Substitutions in a minibinder against Branchiostoma POP5

The starting design is a 66-residue helical minibinder set against ribonuclease P/MRP protein subunit POP5 from Branchiostoma. Nothing here has been assayed: the structures and all effects on binding are model predictions.

Target sequence: MVRFKHRYVLAELVFGNDLLVYNVTQRVVYAAVRDIIEQLHGGYGIGLFTPGMSVKYINEYTRMVMVRCRRENLKILASAIPFIKHLPDGKGGQFPCFLRTLHVGGSIKACQKWLVQHNRQVLPTLLLRCTSEEEKSRMRKSIFDSTIVKEEPWTEGKNDT

Starting binder sequence: DDDKEFKKTMKKIEKILKKKKKKGIKPEYIFVMLENIKYTFKLFKNDPEFRKHLLKSLKKMLKELQ

This is the structural model for those sequences.
């Protein structure tokens, strides 16, 4: 029975222009992280890093993402994230987007507690940008519902995606 | 020391990025990117070997911009 220890990086997506909100998916973030690790550490670094790497969470309103890696790869992941400068826009182009690391946690529960506190701090600012009570209601619901991260069952020897 | 070398490298990168304005990126967002790199360097202040690795990566970025 093998149980790998993981680390979780919570980062904010920071859009580098003021154009429309882009639909950023977990797959898009994963690809950007994988690409920047290859650029900085080469193909060997990708081979060591890819096992255990996944994007576990994303929220469109807070623009928070959670990237999981194995504990021994945290330094590689954390050093690569700040060098991401663009994300794919889904139409064959790119848009400027940076990932700002805000927190590193040792478990999903620790990161969920941090996310709840973070969301409470940023929600008032986000609501000030809303133009209607309907928009405010949707934002509150989405942020609250999405900060609840289900604990994954432990699985033996399985690649965690 | 690593702190001085990091700041020096960051200043060089900042100058190049200001001169090479990329289409579609506002100048203030360049500062957000640089602050993100600074934050990461501070996050690992108690790990000198890793800070050296970060500095090496930053210097590699500088060479690619030149």
């Amino acid at each position: 029975m093998v149980r790998f220890k993981h680390r979780y990086v919570l980062a904010e997506l920071v859009f580098g222009n003021d154009l429309l909100v882009y639909n950023v998916t977990q797959r898009v973030v994963y690809a950007a992280v994988r690409d920047i690790i290859e650029q900085l550490h080469g193909g060997y670094g990708i081979g060591l890093f890819t096992p255990g790497m996944s994007v576990k969470y994303i929220n469109e309103y807070t623009r928070m993402v959670m990237v999981r890696c194995r504990r021994e790869n945290l330094k590689i992941l954390a050093s690569a994230i700040p060098f991401i400068k663009h994300l794919p826009d889904g139409k064959g182009g790119q848009f400027p987007c940076f990932l700002r690391t805000l927190h590193v946690g040792g478990s999903i529960k620790a990161c969920q507690k941090w996310l709840v506190q973070h969301n409470r701090q940023v929600l008032p600012t986000l609501l000030l940008r809303c133009t209607s009570e309907e928009e405010k209601s949707r934002m509150r619901k989405s942020i609250f519902d999405s900060t609840i991260v289900k604990e994954e069952p432990w699985t033996e020897g399985k690649n965690d995606t | 020391d690593d702190d001085k070398e990091f700041k020096k490298t960051m200043k060089k990168i900042e100058k190049i990025l200001k001169k090479k304005k990329k289409k579609g990126i506002k100048p203030e967002y360049i500062f957000v990117m640089l602050e993100n790199i600074k934050y990461t360097f501070k996050l690992f202040k108690n790990d000198p070997e890793f800070r050296k690795h970060l500095l090496k990566s930053l210097k590699k970025m500088l060479k690619e911009l030149q």

The binder's second helix lies along the target's strand from Phe98 to Thr101, where binder Asn36 hydrogen bonds to the backbone of Leu99 and Thr101. The next loop and third helix cover the target's helical stretch from Lys75 to Phe83. Salt bridges join binder Lys26 to target Asp18 and binder Asp47 to target Lys75.

Round 1. With p.Lys22Tyr and p.Asn36Phe, predicted binding weakens, and neither is kept. Binder Lys22, in the first helix, has no stable target contact, while Asn36 bonds to the target's backbone. The variant cannot be placed reliably. Phenylalanine cannot make those hydrogen bonds, a plausible cause, though the pair is not separated.

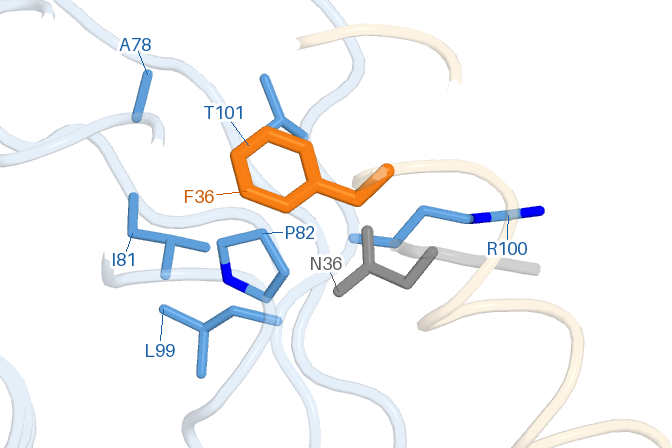
Binder p.Asn36Phe, old side chain gray and new orange, with target Ala78, Ile81, Pro82, Leu99, Arg100 and Thr101 in blue. Here and below, any dashes link polar atoms that lie close in one sampled model; the description keeps to bonds found in a majority of the models.

Round 2. For p.Lys22Asn, predicted affinity shows no real departure from the running best, which stays. Neither side chain engages the target steadily. Binder Tyr29 gains contacts with target Val14 and the Phe15 backbone, to no evident benefit.

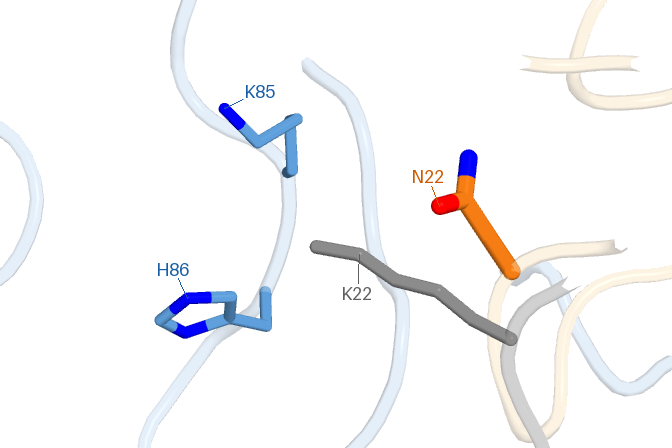
Binder p.Lys22Asn with target Lys85 and His86.

Round 3. The variant with p.Asp47Met and p.Leu54Gly roughly matches the running best in predicted affinity and is set aside. In the binder's loop, Met47 gives up the salt bridge and only grazes target Lys75. In the third helix, Leu54's packing on target Ser79 gives way to a faint touch of Gly54 on Phe83. Neither original contact appears essential.

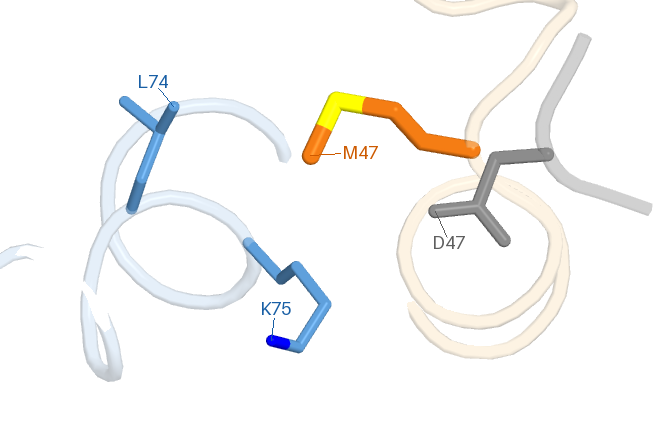
Binder p.Asp47Met with target Leu74 and Lys75.

Round 4. When p.Tyr29Gly is modeled, the complex is stabilized, giving a new running best. In the second helix, Tyr29 rests on target Phe15, Gly16 and Phe98, whereas glycine just brushes Phe98. The binder shifts, losing the Lys26 salt bridge while its Glu35 pairs with target Arg100 and its Phe44 reaches Leu74. The bulky ring may have held the helix out of a better position.

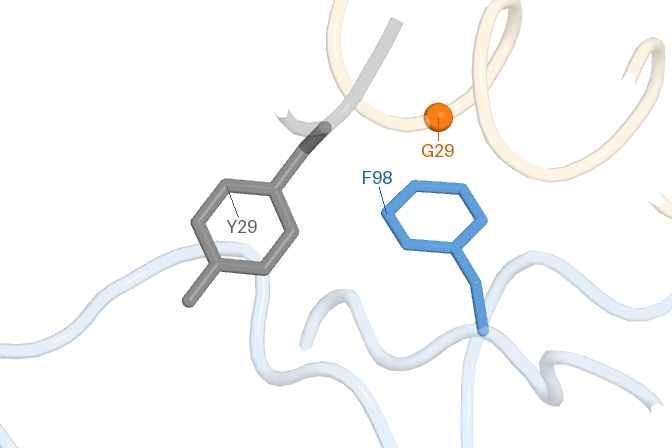
Binder p.Tyr29Gly with target Phe98, the old binder laid onto the new pose.

Round 5. With p.Tyr39Met, the binder is predicted to bind more strongly than the running best, and replaces it. Tyr39, in the second helix, by now spans target Thr101 to Val104 and hydrogen bonds to the Val104 backbone. Methionine lies against Arg100 instead. The pose moves again: binder Asn36 gains a hydrogen bond to Arg100 and Met33 settles on target Lys85 and Phe98, while Glu35 loses its salt bridge. The gain may come from this repositioning, since the local contacts do not explain it.

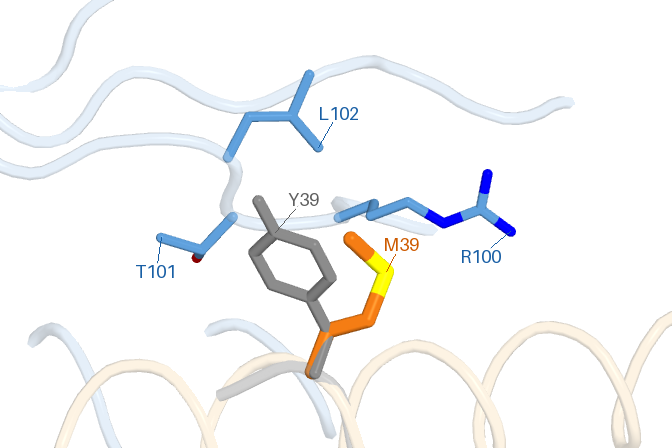
Binder p.Tyr39Met with target Arg100, Thr101 and Leu102, the old binder laid onto the new pose.

Round 6. With p.Met33Phe, predicted binding weakens, so methionine stays. Met33, in the second helix, reaches target Phe83, Lys85 and Phe98; the ring meets only Pro82 and Phe83. Binder Glu35 regains its salt bridge, but Asn36 loses its bond to target Arg100 and Glu49 its pairing with Lys75. A rigid, bulky side chain seems to fit poorly here.

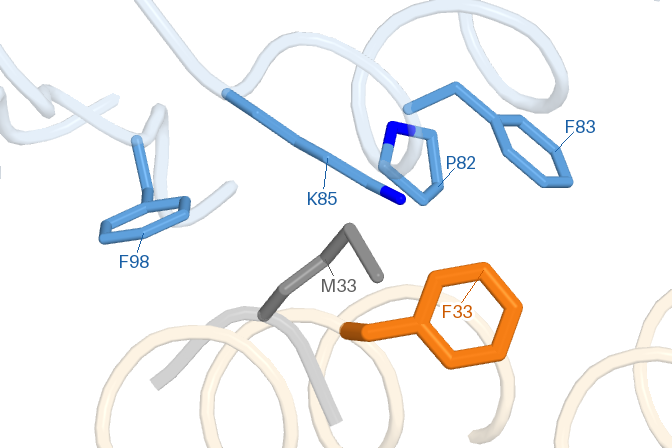
Binder p.Met33Phe with target Pro82, Phe83, Lys85 and Phe98.

Round 7. For p.Glu35Gln, p.Asn36Leu and p.Leu43Ser, predicted affinity declines sharply, and all are dropped. Beforehand, in the binder's second helix, Glu35 has no lasting contact, Asn36 bonds to target Arg100 and Leu43 rests on Thr101. Afterward, no trustworthy pose emerges. Losing a polar anchor and a hydrophobic contact could each contribute.

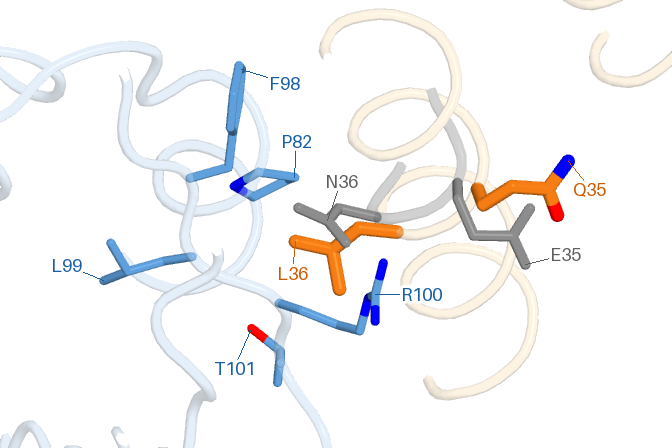
Binder p.Asn36Leu and p.Glu35Gln with target Pro82 and Phe98 to Thr101, the variant laid onto the earlier pose.

Round 8. The variant with p.Glu28Asp, p.Leu43Tyr and p.Phe44Leu falls far below the running best in predicted affinity and is discarded. The original binder residues touch target Pro96 (Glu28), Thr101 (Leu43), and Ala78 and Val104 (Phe44). The variant's placement is uncertain, so neither the added bulk at 43 nor the shorter side chains at 28 and 44 can be singled out.

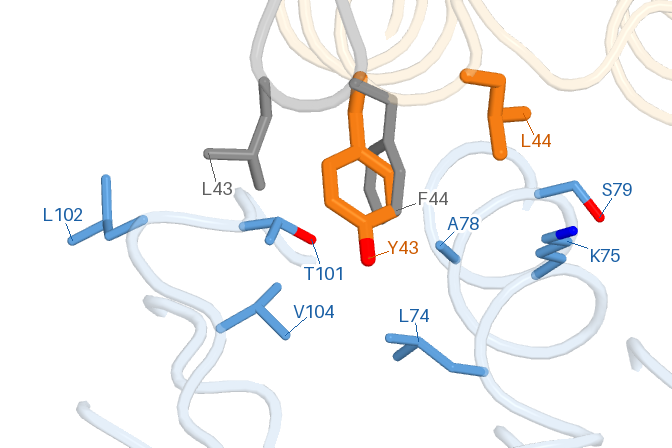
Binder p.Phe44Leu and p.Leu43Tyr with target Leu74, Lys75, Ala78, Ser79, Thr101, Leu102 and Val104.

Round 9. When p.Thr40Phe is modeled, the complex is stabilized, and the substitution is carried forward. Thr40, in the second helix, touches only target Pro82. Phenylalanine reaches Ala78, Ile81 and Thr101, probably filling a largely nonpolar groove between the target's helix and strand. The binder shifts, and its Val32 and Glu35 take over from Asn36 at target Arg100.

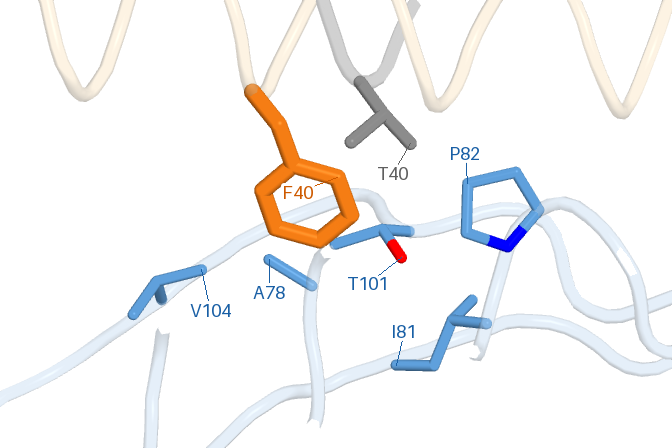
Binder p.Thr40Phe with target Ala78, Ile81, Pro82, Thr101 and Val104.

Round 10. With p.Met39Phe and p.Ser57Thr, the binder is expected to bind more strongly, and becomes the running best. Met39 now lies along target Thr101, Leu102 and His103, and phenylalanine extends this to Val104. In the third helix, Thr57 keeps serine's contact with target Phe83. Broader cover of the strand may outweigh a few packing losses elsewhere, but the two substitutions share the credit. Phe39 resembles the earlier tyrosine, so the ring itself was probably no obstacle.

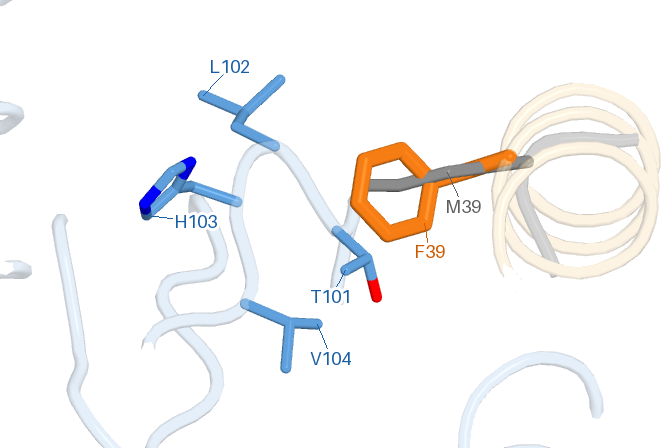
Binder p.Met39Phe with target Thr101, Leu102, His103 and Val104.

Round 11. With p.Asn36Leu alone, predicted binding weakens greatly, and asparagine is retained. Binder Asn36 sits against target Pro82 and hydrogen bonds to the Leu99 and Thr101 backbone and to Thr101 itself. Leucine is similar in size but has no amide, and leaves no credible pose. It would presumably cover the strand's polar groups without satisfying them, which also fits rounds 1 and 7.

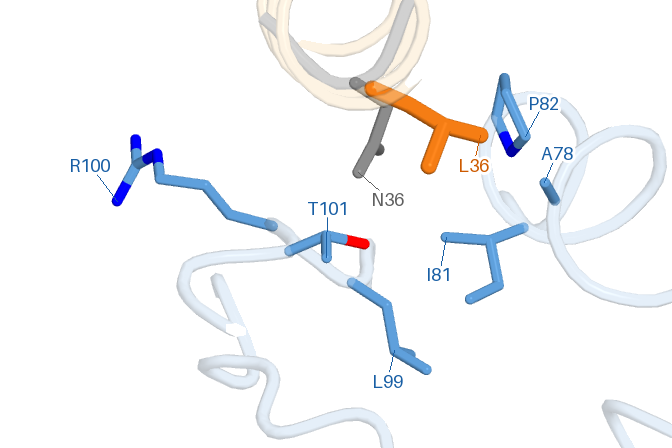
Binder p.Asn36Leu with target Ala78, Ile81, Pro82 and Leu99 to Thr101, the variant laid onto the earlier pose.

Round 12. For p.Phe44Met and p.Phe50Trp, predicted affinity declines, and both are dropped. In the loop, Met44 keeps target Lys75 but loses Leu74. In the third helix, Trp50 preserves the packing on target Lys75 and Ala78 and adds a hydrogen bond to the Lys75 backbone. Binder Ile37 and Phe40 also gain contacts. Losing Leu74 or accommodating the larger ring could be the cost.

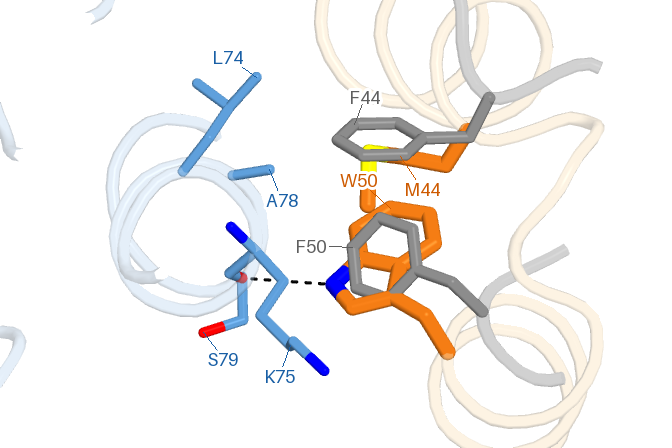
Binder p.Phe50Trp and p.Phe44Met with target Leu74, Lys75, Ala78 and Ser79.

Round 13. The variant with p.Pro27Val, p.Met33Ala and p.Lys60Gly exceeds the running best in predicted affinity, and all are kept. Binder positions 27, in a loop, and 60, in the third helix, make no persistent target contact before or after. Ala33 keeps target Pro82 and releases Phe83, while binder Asn36 and Phe40 both reach target Ile81. Less bulk at 33 may let the helix sit closer, consistent with round 6, though the substitution is not isolated.

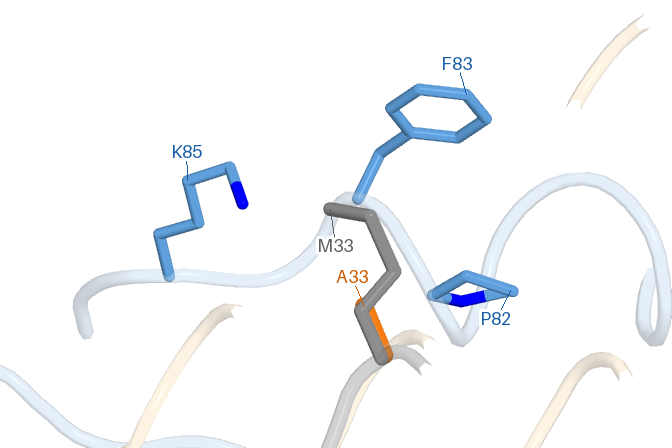
Binder p.Met33Ala with target Pro82, Phe83 and Lys85.

Round 14. When p.Phe50Leu is modeled, the complex is strongly destabilized, so phenylalanine stays. Binder Phe50 covers target Lys75 and Ala78, but leucine reaches only Lys75. Being hydrophobic is apparently not enough without the ring's reach and shape.

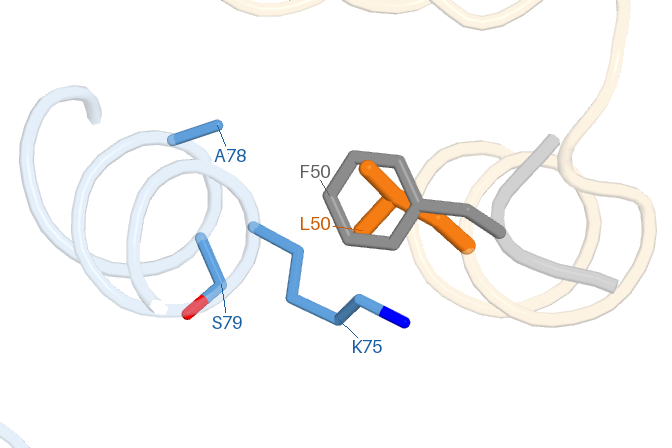
Binder p.Phe50Leu with target Lys75, Ala78 and Ser79.

Round 15. With p.Phe50Glu, the binder is predicted to bind more weakly, and the running best stands. Glutamate likewise keeps target Lys75 and loses Ala78. The penalty is smaller than leucine's, perhaps because its negative charge suits the nearby lysine, although no salt bridge appears.

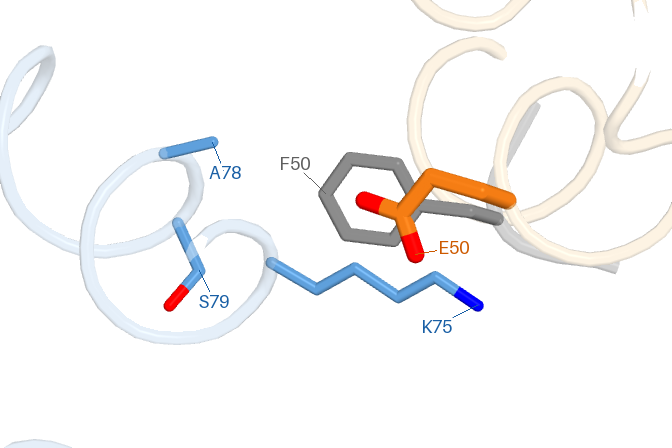
Binder p.Phe50Glu with target Lys75, Ala78 and Ser79.

Round 16. With p.Asp2Ile, p.Glu28Ile and p.Ile37Tyr, predicted binding holds about steady, and none is adopted. Binder position 2 stays clear of the target. In the second helix, position 28 trades target Val14 for Phe98, and Tyr37 keeps isoleucine's contact with Pro82. Binder Ile25 gains packing around target Pro96 and Phe98, possibly offset as Ala33 leaves Pro82 and Asn36 and Phe40 leave Ile81.

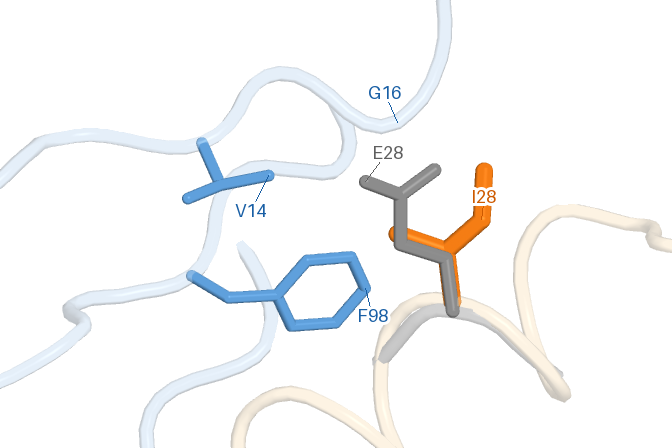
Binder p.Glu28Ile with target Val14, Gly16 and Phe98.

The best design overall comes from round 13, with a confidently modeled interface and far better predicted binding than the start. Relative to the start, it carries p.Pro27Val, p.Tyr29Gly, p.Met33Ala, p.Tyr39Phe, p.Thr40Phe, p.Ser57Thr and p.Lys60Gly.

Final binder sequence: DDDKEFKKTMKKIEKILKKKKKKGIKVEGIFVALENIKFFFKLFKNDPEFRKHLLKTLKGMLKELQ

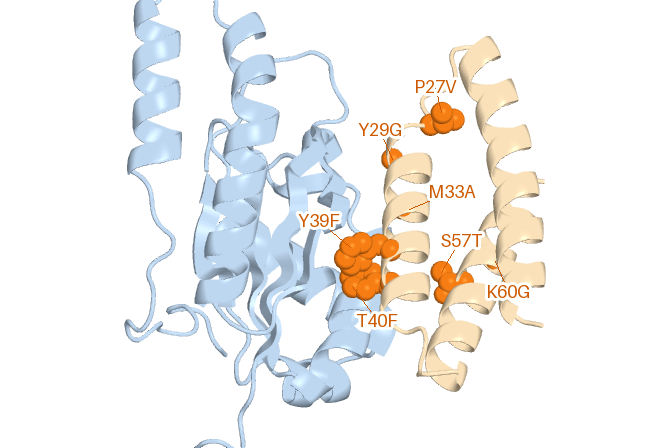
The whole final complex, target pale blue and binder pale orange, with side chains that differ from the start as orange spheres.

The predictions favor a binder with a polar anchor surrounded by aromatic packing. Binder Asn36 supplies an amide for the target's Leu99 and Thr101 backbone. Binder Phe40 fills the space among target Ala78, Ile81 and Thr101, and Phe50 covers Lys75 and Ala78. On evidence from combined substitutions, the predictions also favor binder Phe39 along target Thr101 to Val104, Leu43 on Val104, and Phe44 on Leu74 and Lys75. Binder Val32 adds nonpolar cover over target Val14, Phe98 and Arg100. Binder Glu35 and Asp47 pair with target Arg100 and Lys75, though neither salt bridge looks indispensable.

Small side chains are favored at binder position 29 and, less certainly, 33. The changes to avoid are a hydrophobic residue at 36, a bulky ring at 29 or 33, and trading the ring at 50 for leucine or glutamate.